Biochemist: What surface does the binder cover on this target, an alphaproteobacterial protein of unassigned function that may be represented here by a single domain?

The target sequence is MAIRATAKPDDWKRLPFAAMSPIPYRAAFDPAQFAELAKGLRPEVMEDKWFIYLDGLDLCFHRSWTGLGVYRVGFERHGETYRVVSALCAEPMLATHGAEYQARCLDFLVENLLLGGSKPFPRPADVAESAPGAFQHGFSGSGYREVPVVRRPWWTFWR

The 94-residue starting minibinder is MKLTPEEEEKFRSVMREVLARAMEMDPYELLEKGTDEEVDEDSPLFELIKEALDNLAFEYYALLAAAGKNPTEESRRRIKNFLLKLAVEVIKKQ

Folding the sequences together gives this model.
């Protein structure tokens, strides 16, 4: 059984969170799942695009290259369940993509990067890619299967 | 997108060096070094570099916005152009 080292807040470059707004991400996890979430993700190679760590009961998501704080997810424990009670996204990210798209991206990160899932990447349906998979590689660092998301192109996230 | 192993190695080599040089600068320094000089090359590898550096330029834009510097789309474009110039310099060294 491989043991993933727990990422700590000072393990990597991180910049303070600036103005953030809520996004409609909701989920609940059992204690074993939450223990995996709590390990976060420490970048090891250039392709690792996210630095993720738990600060108290807030799971914090930063871009690994710049330290930009993107998501902050607050949990509460209710019996044998850890519930997401708040999910915040940096406001510049919301200026290009709406809150619903950001919540789908956050769900993708939680499920795939932290829990070992294989959910399809939510690629915006009207994004013209310069090369196949380039959009996903820039966001996740990996080649997951993609599904189009019709409403908002991810690339407006970057513009 | 699927890259040959050779293409992946070239992409990583160029991006690693560009990122290393960019990380020596804070976002304000990058804003000052921004340029209207456009760079473009007709190759699949360069198109991937453009996409990655477009993403990186947006991250710097977001950081400048968070710092209250009120960056514009022109600021973002100018930063991207500077990063692309770095990429071309790295490619020419190889």
């Amino acid at each position: 059984m491989a043991i993933r080292a727990t990422a700590k807040p000072d393990d990597w470059k991180r910049l303070p969170f600036a103005a953030m707004s809520p996004i409609p991400y909701r989920a609940a996890f059992d204690p074993a799942q939450f223990a995996e979430l709590a390990k976060g993700l420490r970048p090891e190679v250039m392709e690792d695009k996210w630095f993720i760590y738990l600060d108290g009961l807030d799971l914090c998501f930063h871009r690994s290259w710049t330290g930009l704080g993107v998501y902050r997810v607050g949990f509460e424990r209710h019996g044998e369940t850890y519930r997401v009670v708040s999910a915040l996204c940096a406001e510049p990210m919301l200026a290009t993509h709406g809150a619903e798209y950001q919540a789908r991206c956050l769900d993708f990160l939680v499920e795939n990067l932290l829990l070992g899932g294989s959910k399809p990447f939510p690629r915006p349906a009207d994004v013209a890619e310069s090369a196949p998979g380039a959009f996903q590689h820039g966001f996740s660092g990996s080649g997951y299967r993609e599904v189009p998301v019709v409403r908002r192109p991810w690339w407006t996230f970057w513009r | 997108m699927k890259l040959t192993p050779e293409e992946e190695e070239k992409f990583r080599s160029v991006m690693r060096e560009v990122l290393a040089r960019a990380m020596e600068m804070d976002p304000y320094e990058l804003l000052e070094k921004g340029t209207d000089e456009e760079v473009d090359e007709d190759s699949p590898l360069f198109e991937l570099i453009k996409e990655a550096l477009d993403n990186l330029a947006f991250e710097y834009y977001a950081l400048l916005a968070a710092a209250g510097k009120n960056p514009t789309e022109e600021s973002r474009r100018r930063i991207k152009n500077f990063l692309l110039k770095l990429a071309v310099e790295v490619i020419k060294k190889q």

Structural biologist: It covers mostly loops, with an adjoining strand and helix. The binder's first helix meets target Met46, Glu47 and Trp65, while its third lies across target Leu15, Arg63, Thr66, Leu68, Pro92 and Met93. All structures and changes in binding here are computed, not measured.

Biochemist: Where does the p.Leu19Phe variant stand relative to the starting design, our parent?

Structural biologist: Behind it in predicted binding, so the parent stays. Leu19, in the first helix, rests against target Trp65. Phenylalanine also reaches target Met46, but the binder shifts, forming some contacts while Arg12 and Met15 lose Met46. The ring may be too bulky here.

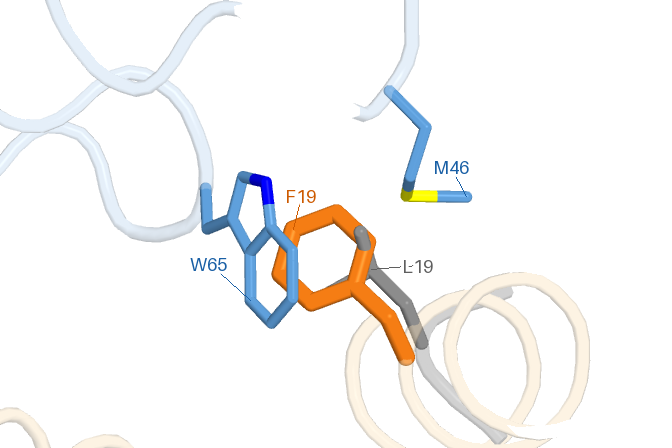
The p.Leu19Phe substitution beside target Met46 and Trp65, with the old side chain gray, the new one orange and target residues blue. Dashes in these pictures mark polar contacts in a single prediction; some don't hold up in repeat predictions, and the text doesn't count them.

Biochemist: Briefly, what is the expected effect of p.Ala62Val?

Structural biologist: It is expected to enhance binding, and becomes the parent. Ala62, in the third helix, touches target Leu68 and Pro92. With a shift in pose, valine keeps both and adds target Met93. Its extra methyl groups probably fill this nonpolar patch more completely.

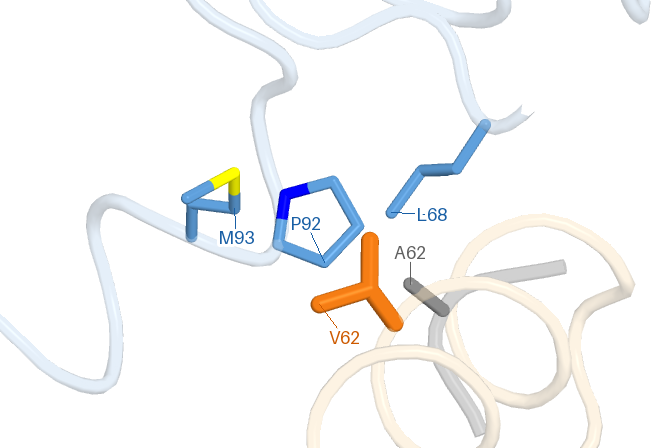
The p.Ala62Val substitution with target Leu68, Pro92 and Met93.

Biochemist: What happens to binding if we go with p.Leu48Tyr?

Structural biologist: The prediction is roughly unchanged, so we keep the parent. Leu48, in the third helix, has no consistent partner. Tyrosine lies against target Ala131, Gly133, Ala134 and His137 and hydrogen bonds to the backbone of Pro132. Further contacts appear elsewhere, yet this larger footprint brings no evident benefit.

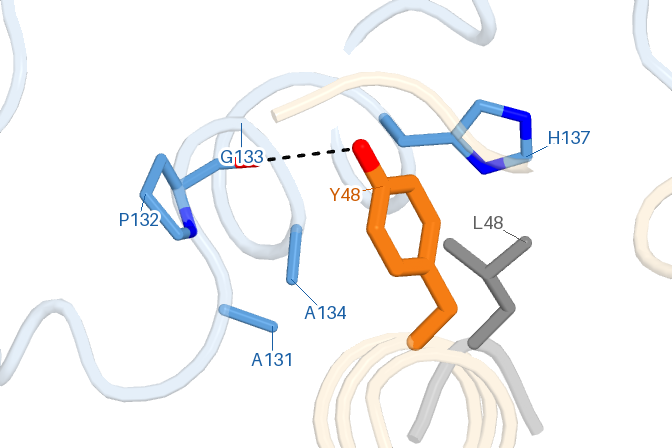
The p.Leu48Tyr substitution with target Ala131, Pro132, Gly133, Ala134 and His137.

Biochemist: Following p.Ala65Ile, how does the binder compare with the parent?

Structural biologist: It is predicted to bind comparably, and the parent is retained. Alanine and isoleucine at this third-helix position both touch target Pro92. The pose moves, but the larger side chain finds no new partner.

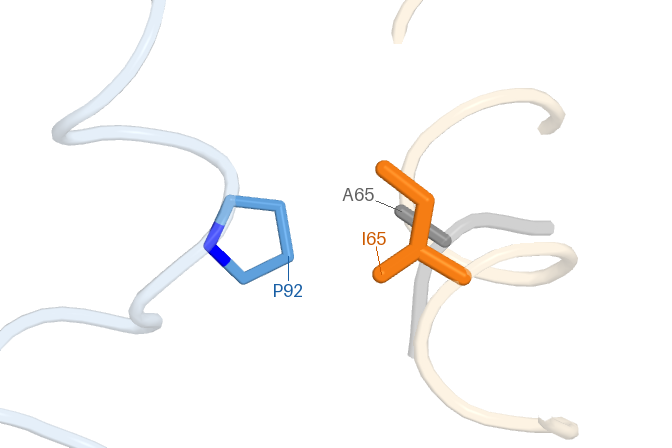
The p.Ala65Ile substitution beside target Pro92.

Biochemist: Tell me if p.Glu59Arg compromises binding.

Structural biologist: Yes, severely in the prediction, so it is dropped. Glu59, in the third helix, forms a salt bridge with target Arg63, hydrogen bonds to Thr66 and touches Leu68. The arginine variant cannot be placed reliably on the target. Reversing the charge presumably turns attraction to Arg63 into repulsion.

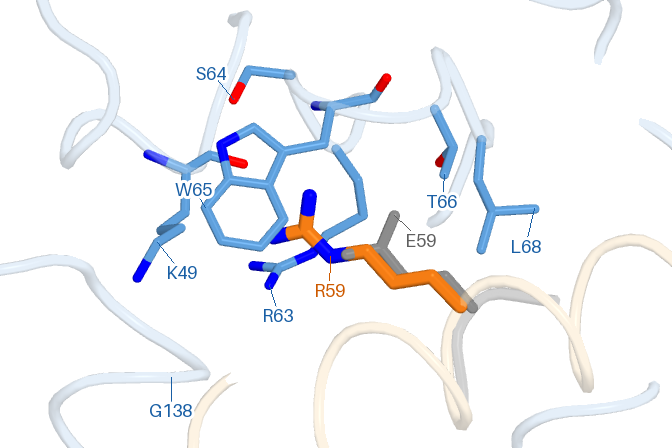
The p.Glu59Arg variant laid onto the parent's pose, near target Arg63, Thr66 and Leu68.

Biochemist: Could p.Glu51Asp, p.Leu56Met and p.Glu59Phe together boost affinity?

Structural biologist: No, they likely reduce it greatly, and the parent stays. In the parent's third helix, Glu51 grazes target Ala134, Phe135 and His137, Leu56 leans on Trp65, and Glu59 pairs with Arg63. No dependable arrangement emerges for the variant. Losing the carboxylate at 59 is a plausible cause, but the three effects cannot be separated.

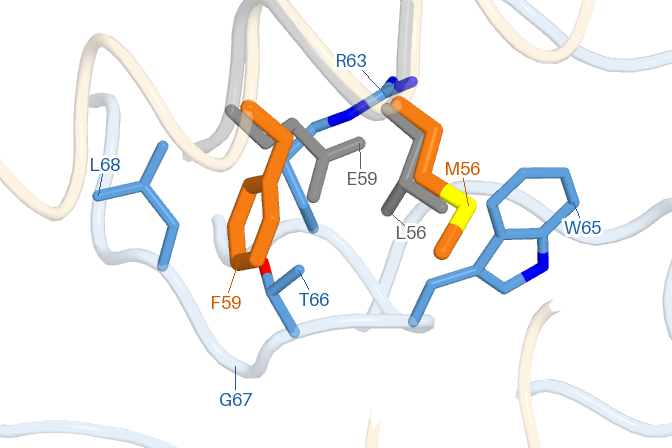
The p.Glu59Phe and p.Leu56Met substitutions laid onto the parent's pose, near target Arg63, Trp65, Thr66 and Leu68.

Biochemist: Where does p.Leu56Lys stand against the parent?

Structural biologist: Far behind in predicted binding, so it is set aside. Leu56 gives target Trp65 a nonpolar neighbour, and with lysine the model finds no convincing placement. I infer that this spot needs leucine's hydrophobic packing and accommodates a charge poorly.

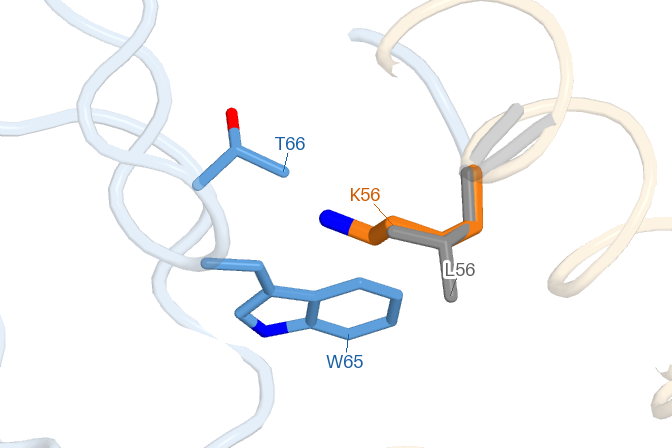
The p.Leu56Lys variant laid onto the parent's pose, beside target Trp65 and Thr66.

Biochemist: In short, what should we expect from combining p.Asp26Gly, p.Glu59Asp and p.Ala65Ile?

Structural biologist: A large gain in predicted binding, and all three enter the new parent. Position 26, in a loop, has no regular target contact before or after. Asp59 preserves glutamate's interactions with target Arg63, Thr66 and Leu68, and Ile65 touches target Ala95 as well as Pro92. Binder Asn55 gains hydrogen bonds to target Arg63 and the Gly138 backbone, and binder Tyr61 meets Thr96, although binder Arg12 loses Met46. The shorter acid may draw the helix closer, but no single substitution can take the credit, and p.Ala65Ile alone made no apparent difference.

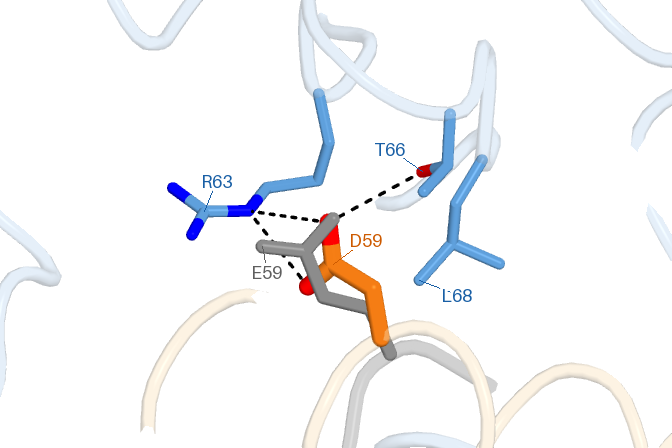
The p.Glu59Asp substitution with target Arg63, Thr66 and Leu68.

Biochemist: What happens if we put p.Leu19Phe into this parent?

Structural biologist: Predicted binding gets much weaker, so leucine stays. Both side chains contact target Trp65, but with phenylalanine, binder Asn55 loses its hydrogen bond to target Gly138 and Asp59 loses target Leu68. The ring seems to disturb the fit beyond its own site.

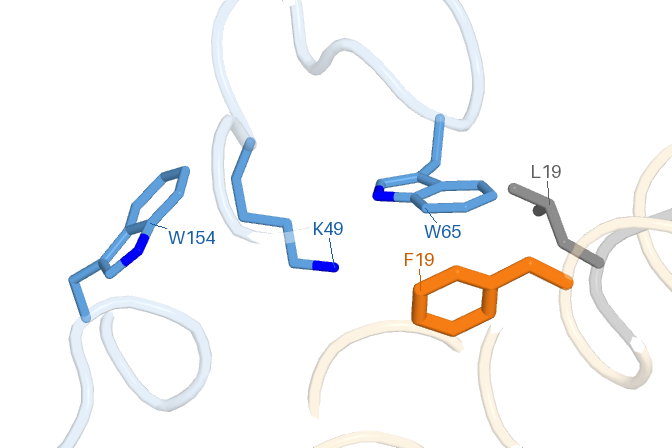
The p.Leu19Phe substitution with target Lys49, Trp65 and Trp154.

Biochemist: After p.Met25Leu, how does the binder compare?

Structural biologist: Its modelled binding is comparable, and the parent is unchanged. The pose shifts, but neither residue at this first-helix position keeps up a contact with the target, which may be why the swap matters little.

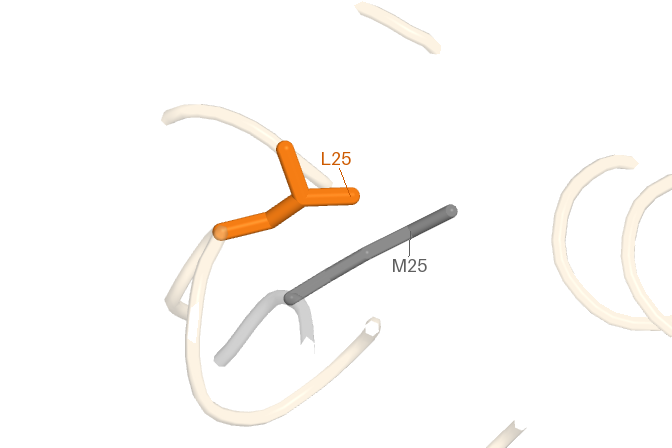
The p.Met25Leu substitution, with no target residue near enough to draw.

Biochemist: Does p.Val62Asn compromise binding?

Structural biologist: Yes, the predicted loss is large, and valine is kept. Val62 nestles among target Leu68, Pro92 and Met93, whereas the asparagine variant has no trustworthy bound structure. Asparagine is similar in size, so the likely problem is a polar amide on a greasy patch.

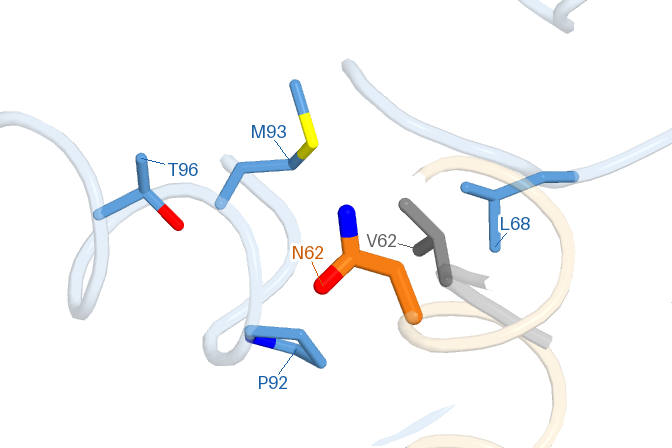
The p.Val62Asn substitution with target Leu68, Pro92, Met93 and Thr96.

Biochemist: Could p.Met23Asp raise affinity for the target?

Structural biologist: Yes, it is predicted to, and this variant becomes the parent. Met23, in the first helix, only brushes target Lys13 and Trp65. Aspartate forms a salt bridge with Lys13, and binder Arg12 regains target Met46. A charge pair probably contributes more than the glancing contact it replaces.

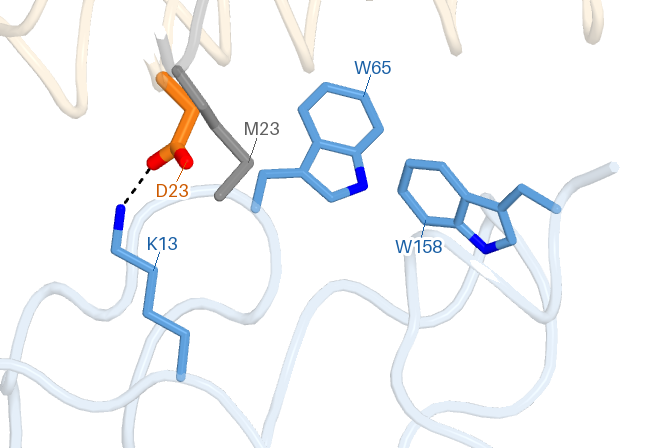
The p.Met23Asp substitution with target Lys13, Trp65 and Trp158.

Biochemist: Where does a variant with p.Arg16Glu, p.Leu19Ser and p.Asp23Thr stand?

Structural biologist: Far behind the parent in the prediction, so none is kept. In the parent, Arg16 lies against target Arg159, Leu19 against Trp65 and Trp158, and Asp23 pairs with Lys13. Glu16 and Ser19 hold no lasting contacts, and Thr23 only skims Lys13. The binder moves, with its Arg12 and Met15 leaving target Met46 and the Arg12 salt bridge to target Glu47 breaking. The first helix appears to lose its grip, though I cannot apportion the blame.

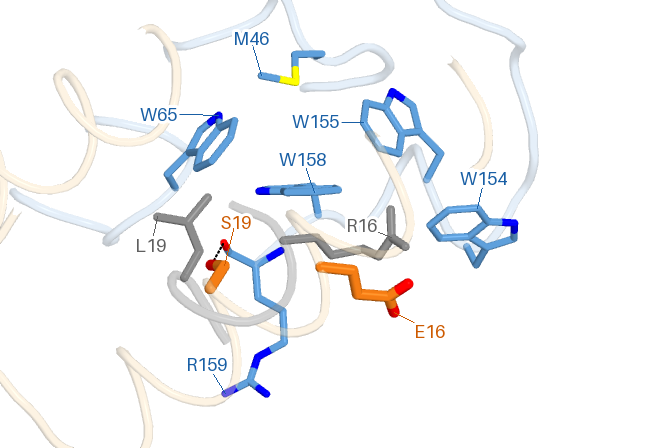
The p.Arg16Glu and p.Leu19Ser substitutions near target Met46, Trp65, Trp158 and Arg159.

Biochemist: What is the expected effect of p.Leu19Asp alone?

Structural biologist: It is expected to diminish binding sharply, and the parent stays. Where leucine contacts target Trp65 and Trp158, aspartate hardly reaches Trp65. In the shifted pose binder Leu63 gains target Thr66, but binder Ala52 loses Trp65 and Asp59 loses Leu68. Taken with phenylalanine, this suggests the site needs both leucine's nonpolar character and its shape.

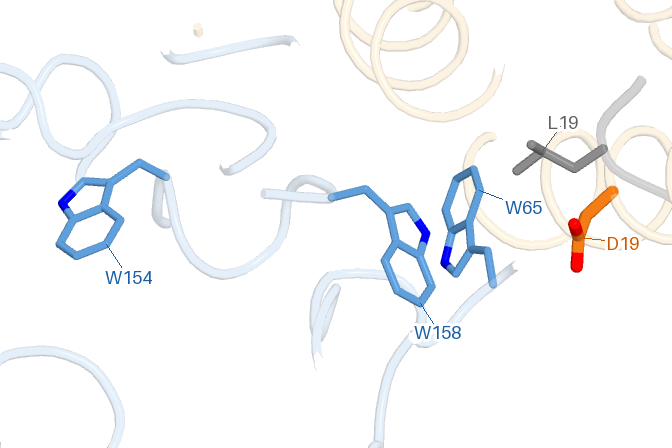
The p.Leu19Asp substitution with target Trp65, Trp154 and Trp158.

Biochemist: What happens with p.Leu56Asn?

Structural biologist: Computed binding gets much weaker, so Leu56 remains. Asparagine still touches target Trp65, but the binder shifts and its Ala66 loses target Pro92. As with lysine, a polar group seems a poor replacement for leucine against the indole ring.

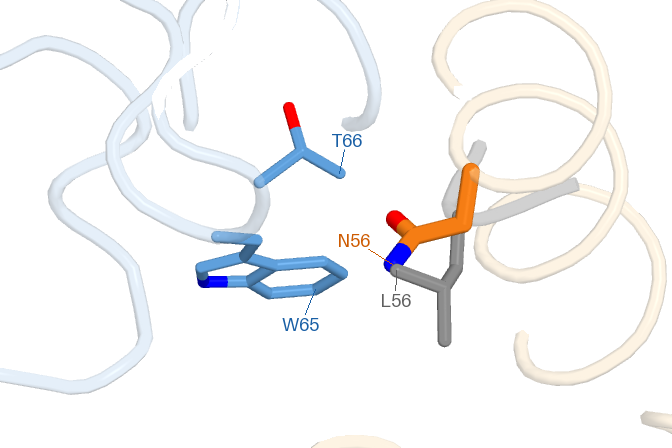
The p.Leu56Asn substitution beside target Trp65 and Thr66.

Biochemist: Following p.Glu51Asp by itself, how does the binder compare with the parent?

Structural biologist: It is predicted to bind about as well, so the parent stands. Glu51 makes only fleeting contact with target Gly133, Ala134 and His137, and aspartate is just as tentative with Trp158. The position looks peripheral, hinting that the earlier loss in combination came from positions 56 or 59, though that parent was different.

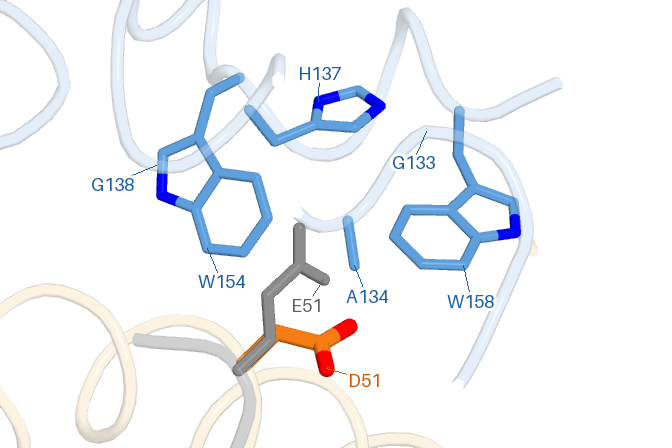
The p.Glu51Asp substitution near target Gly133, Ala134, His137 and Trp158.

Biochemist: Which design comes out best overall?

Structural biologist: The one carrying p.Met23Asp, p.Asp26Gly, p.Glu59Asp, p.Ala62Val and p.Ala65Ile. It is predicted to bind far better than the starting design, and its interface is modelled with confidence.

Its sequence is MKLTPEEEEKFRSVMREVLARADEMGPYELLEKGTDEEVDEDSPLFELIKEALDNLAFDYYVLLIAAGKNPTEESRRRIKNFLLKLAVEVIKKQ

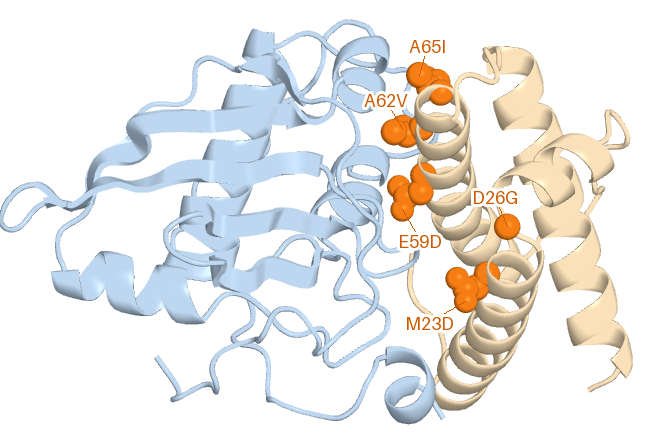
The whole final complex, with the target pale blue, the binder pale orange and the side chains that differ from the start as orange spheres.

Biochemist: So what does this target want from a binder?

Structural biologist: The predictions favor two hydrophobic anchors supported by acids. Binder Leu19 and Leu56 lie against target Trp65, and binder Val62 fills the patch of target Leu68, Pro92 and Met93. They favor an acid at binder position 59 for target Arg63 and Thr66, aspartate in the best design, and another at 23 for target Lys13. Binder Arg12, Met15, Phe58 and Leu63 also line the interface but are never varied here.

They disfavor polar or charged side chains at binder positions 19, 56 and 62, phenylalanine at 19, and giving up the negative charge at 59. The substitutions at 25, 48 and 51 alone offer no predicted gain, even when they add contacts, so matching the chemistry at the anchors appears to matter more than covering extra surface.